# An antibody interface on 4a-hydroxytetrahydrobiopterin dehydratase

A tryptophan sits amid this site on 4a-hydroxytetrahydrobiopterin dehydratase, in a loop between a helical surface and a set of strands. The binder is an antibody Fv, with heavy and light chains each numbered sequentially.

Target: MFVRFIVLLLVSFNQGFAKTCKLSEAELSQALPHLEAAGWALTETGDAIERIFTFSDSNEAFGFMTRCALKAESINHHPKWSNVYNRVAVTLTTHDVGGLSNLDLNMAVFMVELAG

Starting design: VH: EVQLVESGGGLVQPGGSLRLSCAASGFTVSKIAMTWVRQAPGKGLEWVSVIYVYGGIYYADSVKGRFTISRHNSKNTLFLQMNSLRAEDTAVYYCARFNQLRGMGVWGQGTTVTVSS VL: DIQMTQSPSSLSASVGDRVTITCRASQSIYERLNWYQQKPGKAPKLLIFAALDLATGAPSRFSGSGSGTDFTLTISSLQPEDFATYYCQQSKELRSLTFGQGTKLEIK

Predicted starting complex, target first:
């Protein structure tokens, strides 16, 4: 549900995933309830989303990060993140636009799909 | 300094109404989720209501249809309108700001509501 | 709604003891669990968020563990100021932010 809905929103917002477009307040209002249902939280500054992913062990956490790193390189959009043992703490934001963009949603979808 | 101060509690008869206020300083109430939590005498914490920045407003079943959460942006204040009050609504009412990941990190001191004949 | 059940409902312990309090969710909440401390006549205070993470200003003797349905709050060496009531609270179901019934920790 989350993945398919956010993908449809991204298509409707900017006709694809490749261009960097800051989300309007209307677009964010539409996406945020679904992001929150998938475990993402808007930061208190309102310009980023964050989530913790928990895995069975450190190998699974590192594998998740490795595959996310490949995705991040392919769209030239990289998370701020940290790993302690089996947990990966992720923050997504787009500094160039001073908030959230379509690329943050693209990464959020990928990370949720990958973590299963 | 981030601070929440509740007011508006008091003694009220069953069936009456009260409006609680939660004045915020150090942050903007319209930019974060805000929640009300109550505690009846000698009892535990009970979630009452939440208002999200871009999302909905939700209530505990025990207050649905009787209580209304709202905020006033120019006053930076959260409200809880309580109608059709019952004896079981007697409690200390706390406001807090809420983040899905980081919880309820800032609480007010509470305001006491007593519903009795 | 997700029901949160704490165990025990109360316990007595001595200064210096290691104390554990458990919380069980009626369904998986991943790591979306917070712990609060409340002293008589005071507002609750956040201790732990995201099951494991120590809140700003909380003493390092507090730690959390667990994910899914079973969670534990641990106090490694009980101090006099730790005698209080502790609550868990889930934030997985955003339409109903339910608390556990509380665990009262008393001096033995």

All structures and outcomes here are computed, and none has been confirmed by experiment. Each trial mutates the best design so far, called the parent. Binder residues are labelled heavy or light, and their contact partners belong to the target.

## The central loop and its flanks

Trial 1 makes light Arg32→Phe, Glu93→Gln and Leu94→Ser. Arg32 hydrogen-bonds to the target's Gly39 backbone but lies near the like-charged Arg51. Glu93 has no steady partner, and Leu94 touches Glu36. The binding outlook is likely positive, and this becomes the parent. In a shifted pose, Phe32 rests against Gly39 and Ala41, Ser94 hydrogen-bonds to Glu36, and Gln93 stays unengaged. Relief of charge repulsion may help, though no mutation is tested alone.

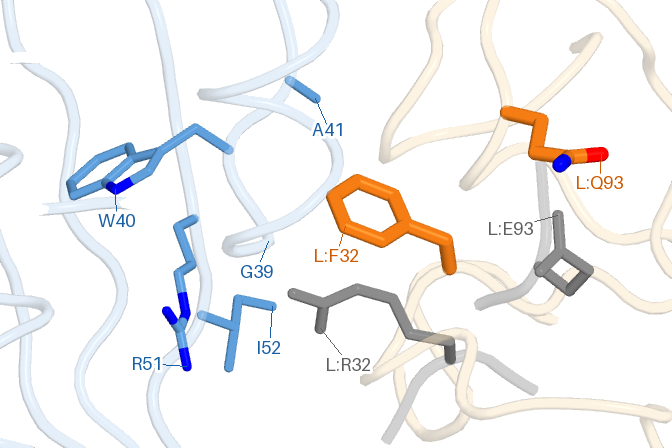
Light Arg32→Phe and Glu93→Gln near target Gly39, Ala41 and Arg51, with old side chains gray, new ones orange and target residues blue. Only one of the repeated predictions is pictured each time, with dashes for its possible hydrogen bonds; the text follows the consensus of the predictions, so the two can differ.

Trial 2 combines heavy Tyr54→Asn with light Leu52→Phe and Asp53→Glu. Tyr54 covers the target's Leu28, Leu32 and Leu42, while Leu52 leans on Arg87 and Asp53 forms a salt bridge with it. These mutations are predicted to compromise affinity severely. No reliable pose emerges. Uncovering the leucines is a plausible cause, but the light mutations may contribute.

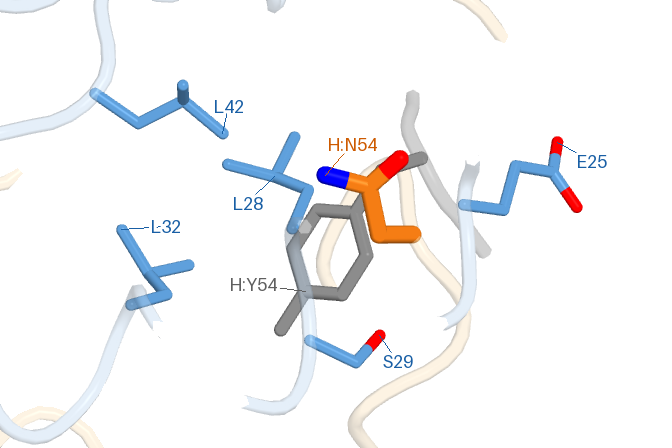
Heavy Tyr54→Asn beside target Leu28, Leu32 and Leu42.

Trial 3 makes light Leu52→Ala, trimming a side chain that lies against target Arg87. This sequence is predicted to bind more tightly and becomes the parent. Alanine still reaches Arg87, and light Tyr30 now touches Arg51. A large side chain seems unnecessary here, although the contacts do not clearly explain the gain.

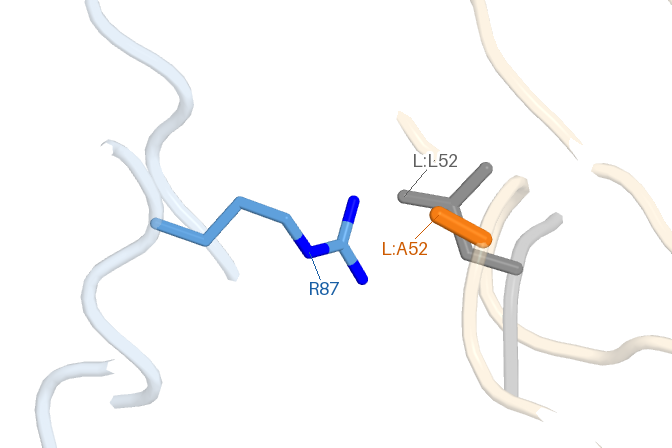
Light Leu52→Ala beside target Arg87.

Trial 4 makes heavy Gln100→Ile, light Tyr30→Asp and the reversal light Ala52→Leu. Gln100 touches target Ala41 and Ala52 touches Arg87. Tyr30 hydrogen-bonds to the Ala37 backbone and lies along Ala38, Gly39 and Arg51. The binding outlook is likely positive, and all three mutations carry forward.

The pose shifts, with Ile100 against Glu36 and Gly39, Asp30 only grazing Arg51, and Leu52 on Arg87. Heavy Tyr52, Val53 and Tyr54 gain contacts with Glu36, Leu42 and Glu25, respectively. Closer seating of the heavy chain may explain the gain, which belongs to the set as a whole.

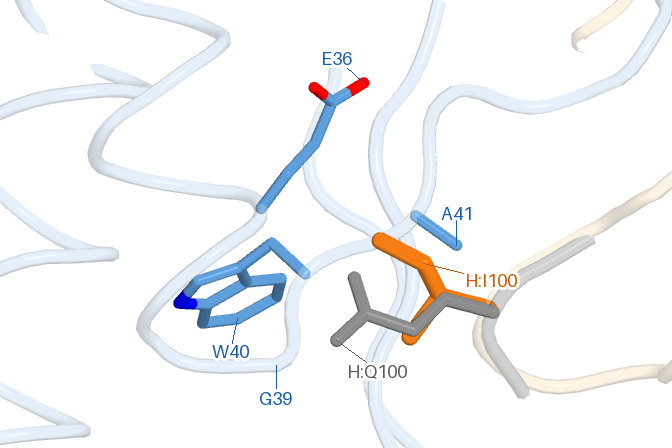
Heavy Gln100→Ile near target Glu36, Gly39 and Ala41, with the old binder laid onto the new pose.

Trial 5 makes heavy Ile100→Gly with light Phe32→Asn and Ser94→Tyr. Ile100 and Phe32 both meet target Gly39, and also touch Glu36 and Arg51, respectively. Ser94 hydrogen-bonds to the backbone of Glu36 and Ala37. The mutations are predicted to cut affinity sharply, and the complex cannot be placed with confidence. Glycine leaves the target's backbone exposed, so losing both nonpolar side chains that cover Gly39 may be costly.

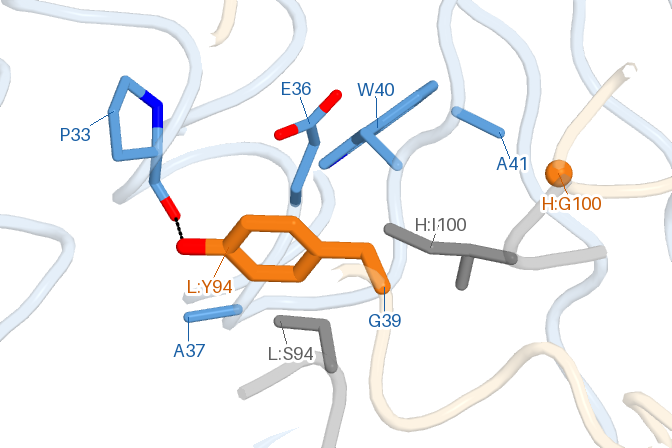
Light Ser94→Tyr and heavy Ile100→Gly near target Glu36, Ala37 and Gly39.

## The strands and the heavy CDR3

Trial 6 makes heavy Arg102→Ser with light Ala50→Tyr and Asp53→Thr. Arg102 and Asp53 form salt bridges with target Glu50 and Arg87, respectively, and the Ala50 backbone hydrogen-bonds to Arg87. This sequence is predicted to bind far more loosely. Ser102 has no lasting contact, Thr53 hydrogen-bonds to Arg87, and Tyr50 reaches Ile52, which heavy Leu101 and light Glu31 leave. The new contacts apparently cannot replace the charge pairs and original packing.

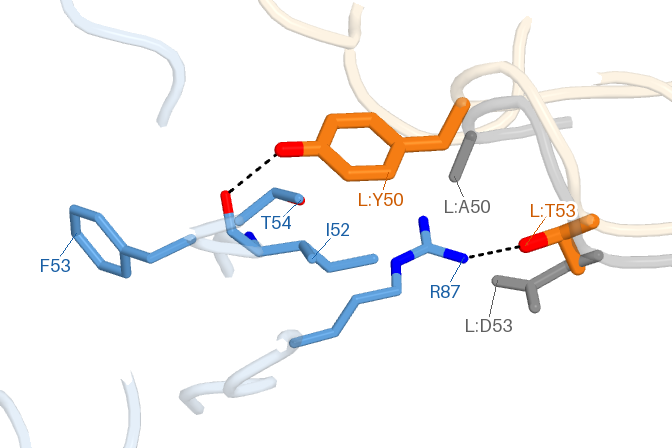
Light Ala50→Tyr and Asp53→Thr near target Ile52 and Arg87.

Trial 7 makes heavy Leu101→Trp, where leucine nestles against target Glu50 and Ile52. The binding outlook is likely strongly negative, with no dependable pose. Tryptophan is also hydrophobic, so its bulk and rigid shape are the probable difficulty.

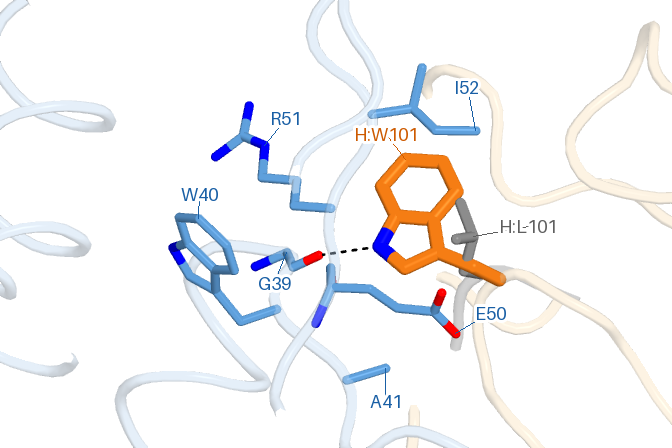
Heavy Leu101→Trp near target Trp40, Glu50 and Ile52.

Trial 8 makes heavy Asn99→Asp with light Leu52→Ala and Ser94→Gly. Asn99 hydrogen-bonds to the target's Leu42 backbone, Leu52 touches Arg87, and Ser94 bonds to the backbone of Glu36 and Ala37. The mutations are predicted to weaken affinity greatly, and no convincing pose forms. Ala52 helps in an earlier parent, so suspicion falls on the others. Aspartate lacks asparagine's hydrogen-bond donor and brings negative charge near Glu44, while glycine has no hydroxyl.

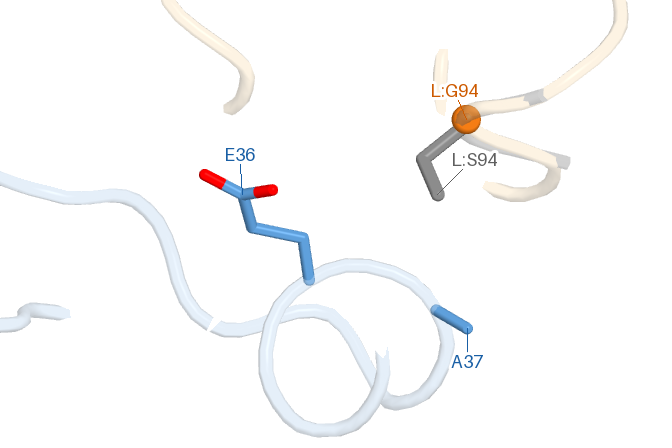
Light Ser94→Gly near target Glu36 and Ala37, with the variant laid onto the parent's pose.

## The helical surface and its neighbors

Trial 9 makes heavy Tyr52→Leu, replacing a ring that lies against target Glu36. This sequence is predicted to bind more loosely. Leucine only brushes Glu36. Heavy Tyr54 gains a hydrogen bond to Glu25, but light Ser94 and Arg95 lose theirs to the helix backbone. The ring may help hold the neighboring light loop in place.

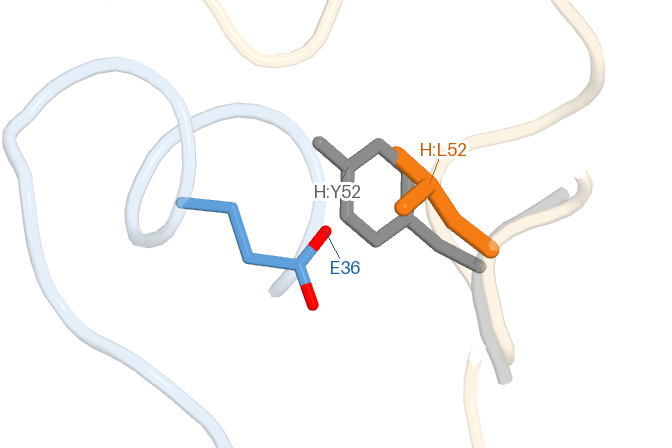
Heavy Tyr52→Leu beside target Glu36.

Trial 10 makes heavy Tyr54→Leu, Tyr58→Trp and Arg102→Asn. Tyr54 spans target Glu25, Leu28, Ser29, Leu32 and Leu42, Tyr58 skims Pro33, and Arg102 pairs with Glu50. The binding outlook is likely much poorer, and the pose is left uncertain. Both the smaller cover over the leucines and the lost charge could be responsible.

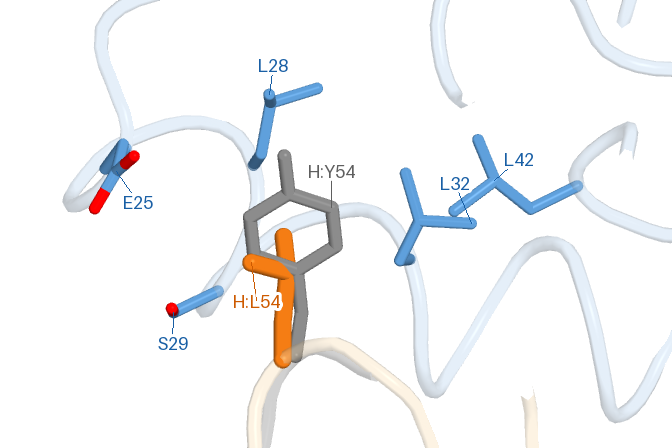
Heavy Tyr54→Leu near target Leu28, Leu32 and Leu42, with the variant laid onto the parent's pose.

Trial 11 makes heavy Arg102→Tyr with light Ala50→Lys and Ser94→Thr. The old residues engage target Glu50, Arg87 and the Glu36–Ala37 backbone, respectively. The mutations are predicted to compromise affinity heavily. Tyr102 trades the salt bridge for a hydrogen bond and packing. Lys50 touches Ile52 but brings positive charge near Arg87, and Thr94 meets Glu36 without serine's backbone bonds. Poorer charge matching is probably part of the cost.

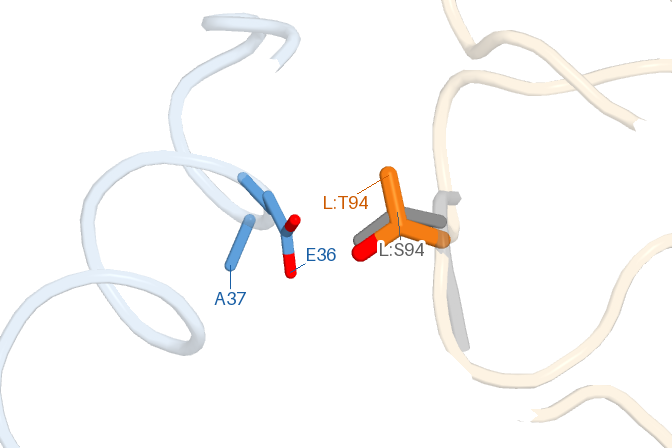
Light Ser94→Thr beside target Glu36 and Ala37.

Trial 12 makes heavy Tyr54→Asn alone, replacing the ring over target Leu28, Leu32 and Leu42. This sequence is predicted to bind much more loosely, and no credible pose remains. The mutation is therefore sufficient for a large loss in this parent, presumably because a short polar amide cannot cover a broad hydrophobic patch.

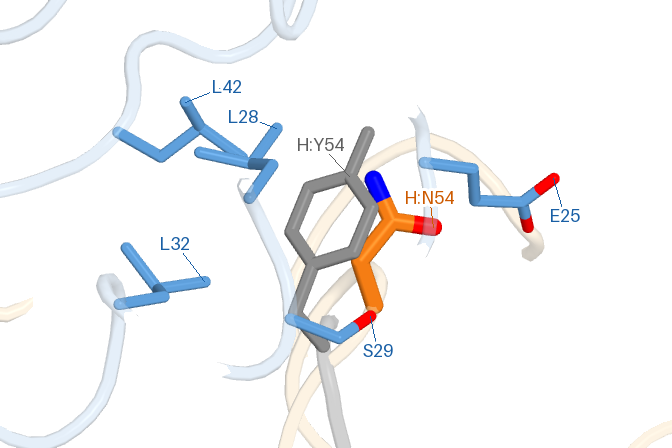
Heavy Tyr54→Asn among target Glu25, Leu28, Ser29, Leu32 and Leu42.

Trial 13 makes heavy Tyr58→His with light Ala50→Glu and Ser94→Thr. Tyr58 glances off target Pro33, Ala50 bonds through its backbone to Arg87, and Ser94 holds the Glu36–Ala37 backbone. The binding outlook is likely very unfavorable. The antibody adopts a different pose, with Glu50 of the light chain against target Met1, Thr94 against Pro33 and His58 unengaged. After such a move, the contacts cannot identify the cause.

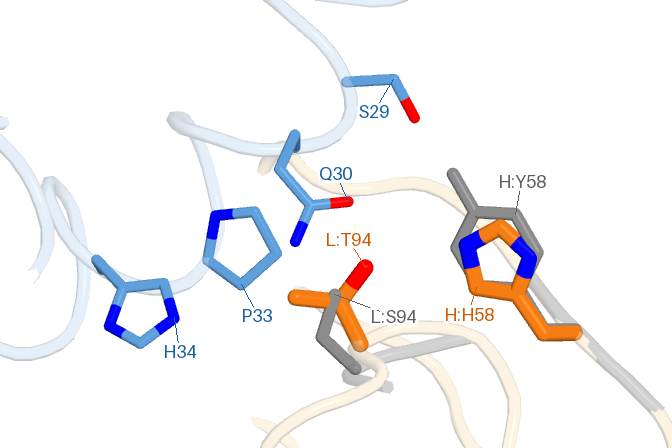
Light Ser94→Thr and heavy Tyr58→His near target Pro33 and His34, with the old binder laid onto the new pose.

Trial 14 makes heavy Tyr52→Asn with light Glu31→Val and Ser94→Tyr. Tyr52 and Ser94 both meet target Glu36, while Glu31 touches Ile52 and hydrogen-bonds to Thr54. The mutations are predicted to lower affinity. Asn52 makes no steady contact, and Val31 keeps Ile52 but loses Thr54. Tyr94 touches Glu36 and bonds to the Pro33 backbone instead, which apparently does not offset the losses.

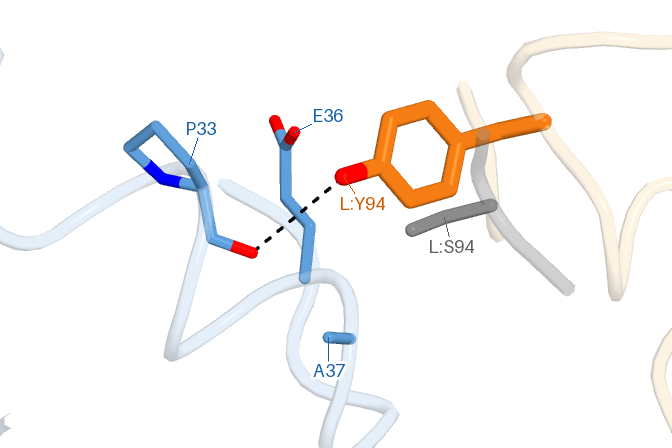
Light Ser94→Tyr near target Pro33, Glu36 and Ala37.

Trial 15 makes heavy Tyr54→Ser and Leu101→Asn with light Phe32→Tyr. Tyr54 covers the target's leucine patch, Leu101 meets Glu50 and Ile52, and Phe32 meets Gly39 and Arg51. This sequence is predicted to bind far more weakly. In a shifted pose, Ser54 makes a backbone hydrogen bond to Glu36, Asn101 bonds to the backbone of Gly39, Glu50 and Ile52, and Tyr32 scarcely reaches Ile52. Added hydrogen bonds seem a poor exchange for nonpolar packing here.

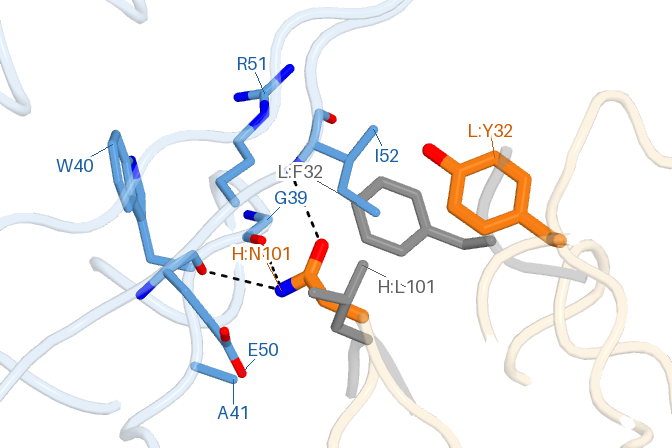
Heavy Leu101→Asn and light Phe32→Tyr near target Gly39, Glu50, Arg51 and Ile52.

Trial 16 makes heavy Tyr52→Lys, where the ring rests against target Glu36. The binding outlook is likely negative. Lysine forms a salt bridge with Glu36, yet light Ser94 loses its bond to that residue's backbone and light Glu31 loses its bond to Thr54. As with leucine and asparagine, the likely deficit is the ring's packing, which an exposed charge pair does not replace.

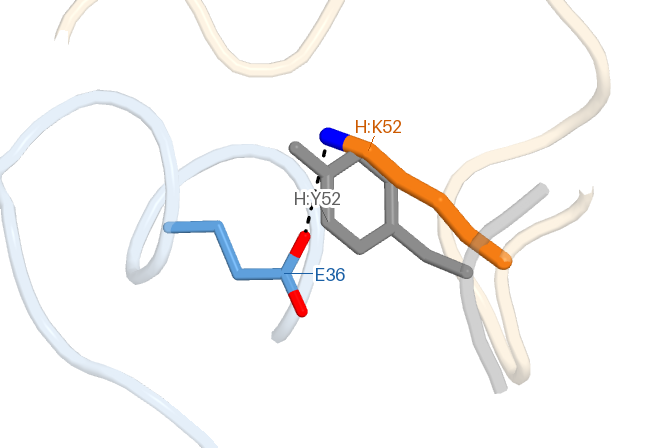
Heavy Tyr52→Lys beside target Glu36.

## The whole interface

The best design comes from trial 4: VH: EVQLVESGGGLVQPGGSLRLSCAASGFTVSKIAMTWVRQAPGKGLEWVSVIYVYGGIYYADSVKGRFTISRHNSKNTLFLQMNSLRAEDTAVYYCARFNILRGMGVWGQGTTVTVSS VL: DIQMTQSPSSLSASVGDRVTITCRASQSIDEFLNWYQQKPGKAPKLLIFAALDLATGAPSRFSGSGSGTDFTLTISSLQPEDFATYYCQQSKQSRSLTFGQGTKLEIK

It carries heavy Gln100→Ile and light Tyr30→Asp, Arg32→Phe, Glu93→Gln and Leu94→Ser. Its modelled interface is confident, and its predicted binding is far better than that of the start.

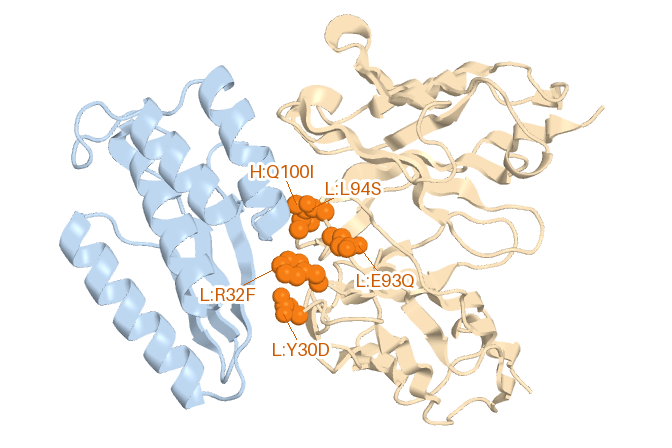
The final complex, with the target pale blue, the binder pale orange and side chains that differ from the start as orange spheres.

The predictions favor tyrosine at heavy 54 over the target's leucine patch, tyrosine at heavy 52 against Glu36, and leucine rather than tryptophan at heavy 101 against Glu50 and Ile52. These preferences rest on single mutations.

Less directly, they favor nonpolar cover for target Gly39 from heavy Ile100 and light Phe32, and backbone hydrogen bonds from light Ser94 and heavy Asn99. Charges are best matched, with heavy Arg102 facing target Glu50 and light Asp53 facing Arg87. The heavy Arg97 salt bridge to Glu44 is present but untested. Light 52 accepts alanine or leucine, depending on context.

The predictions disfavor small polar replacements for the packing residues, extra bulk at heavy 101, large side chains at light 50, and added positive charge near target Arg51 or Arg87.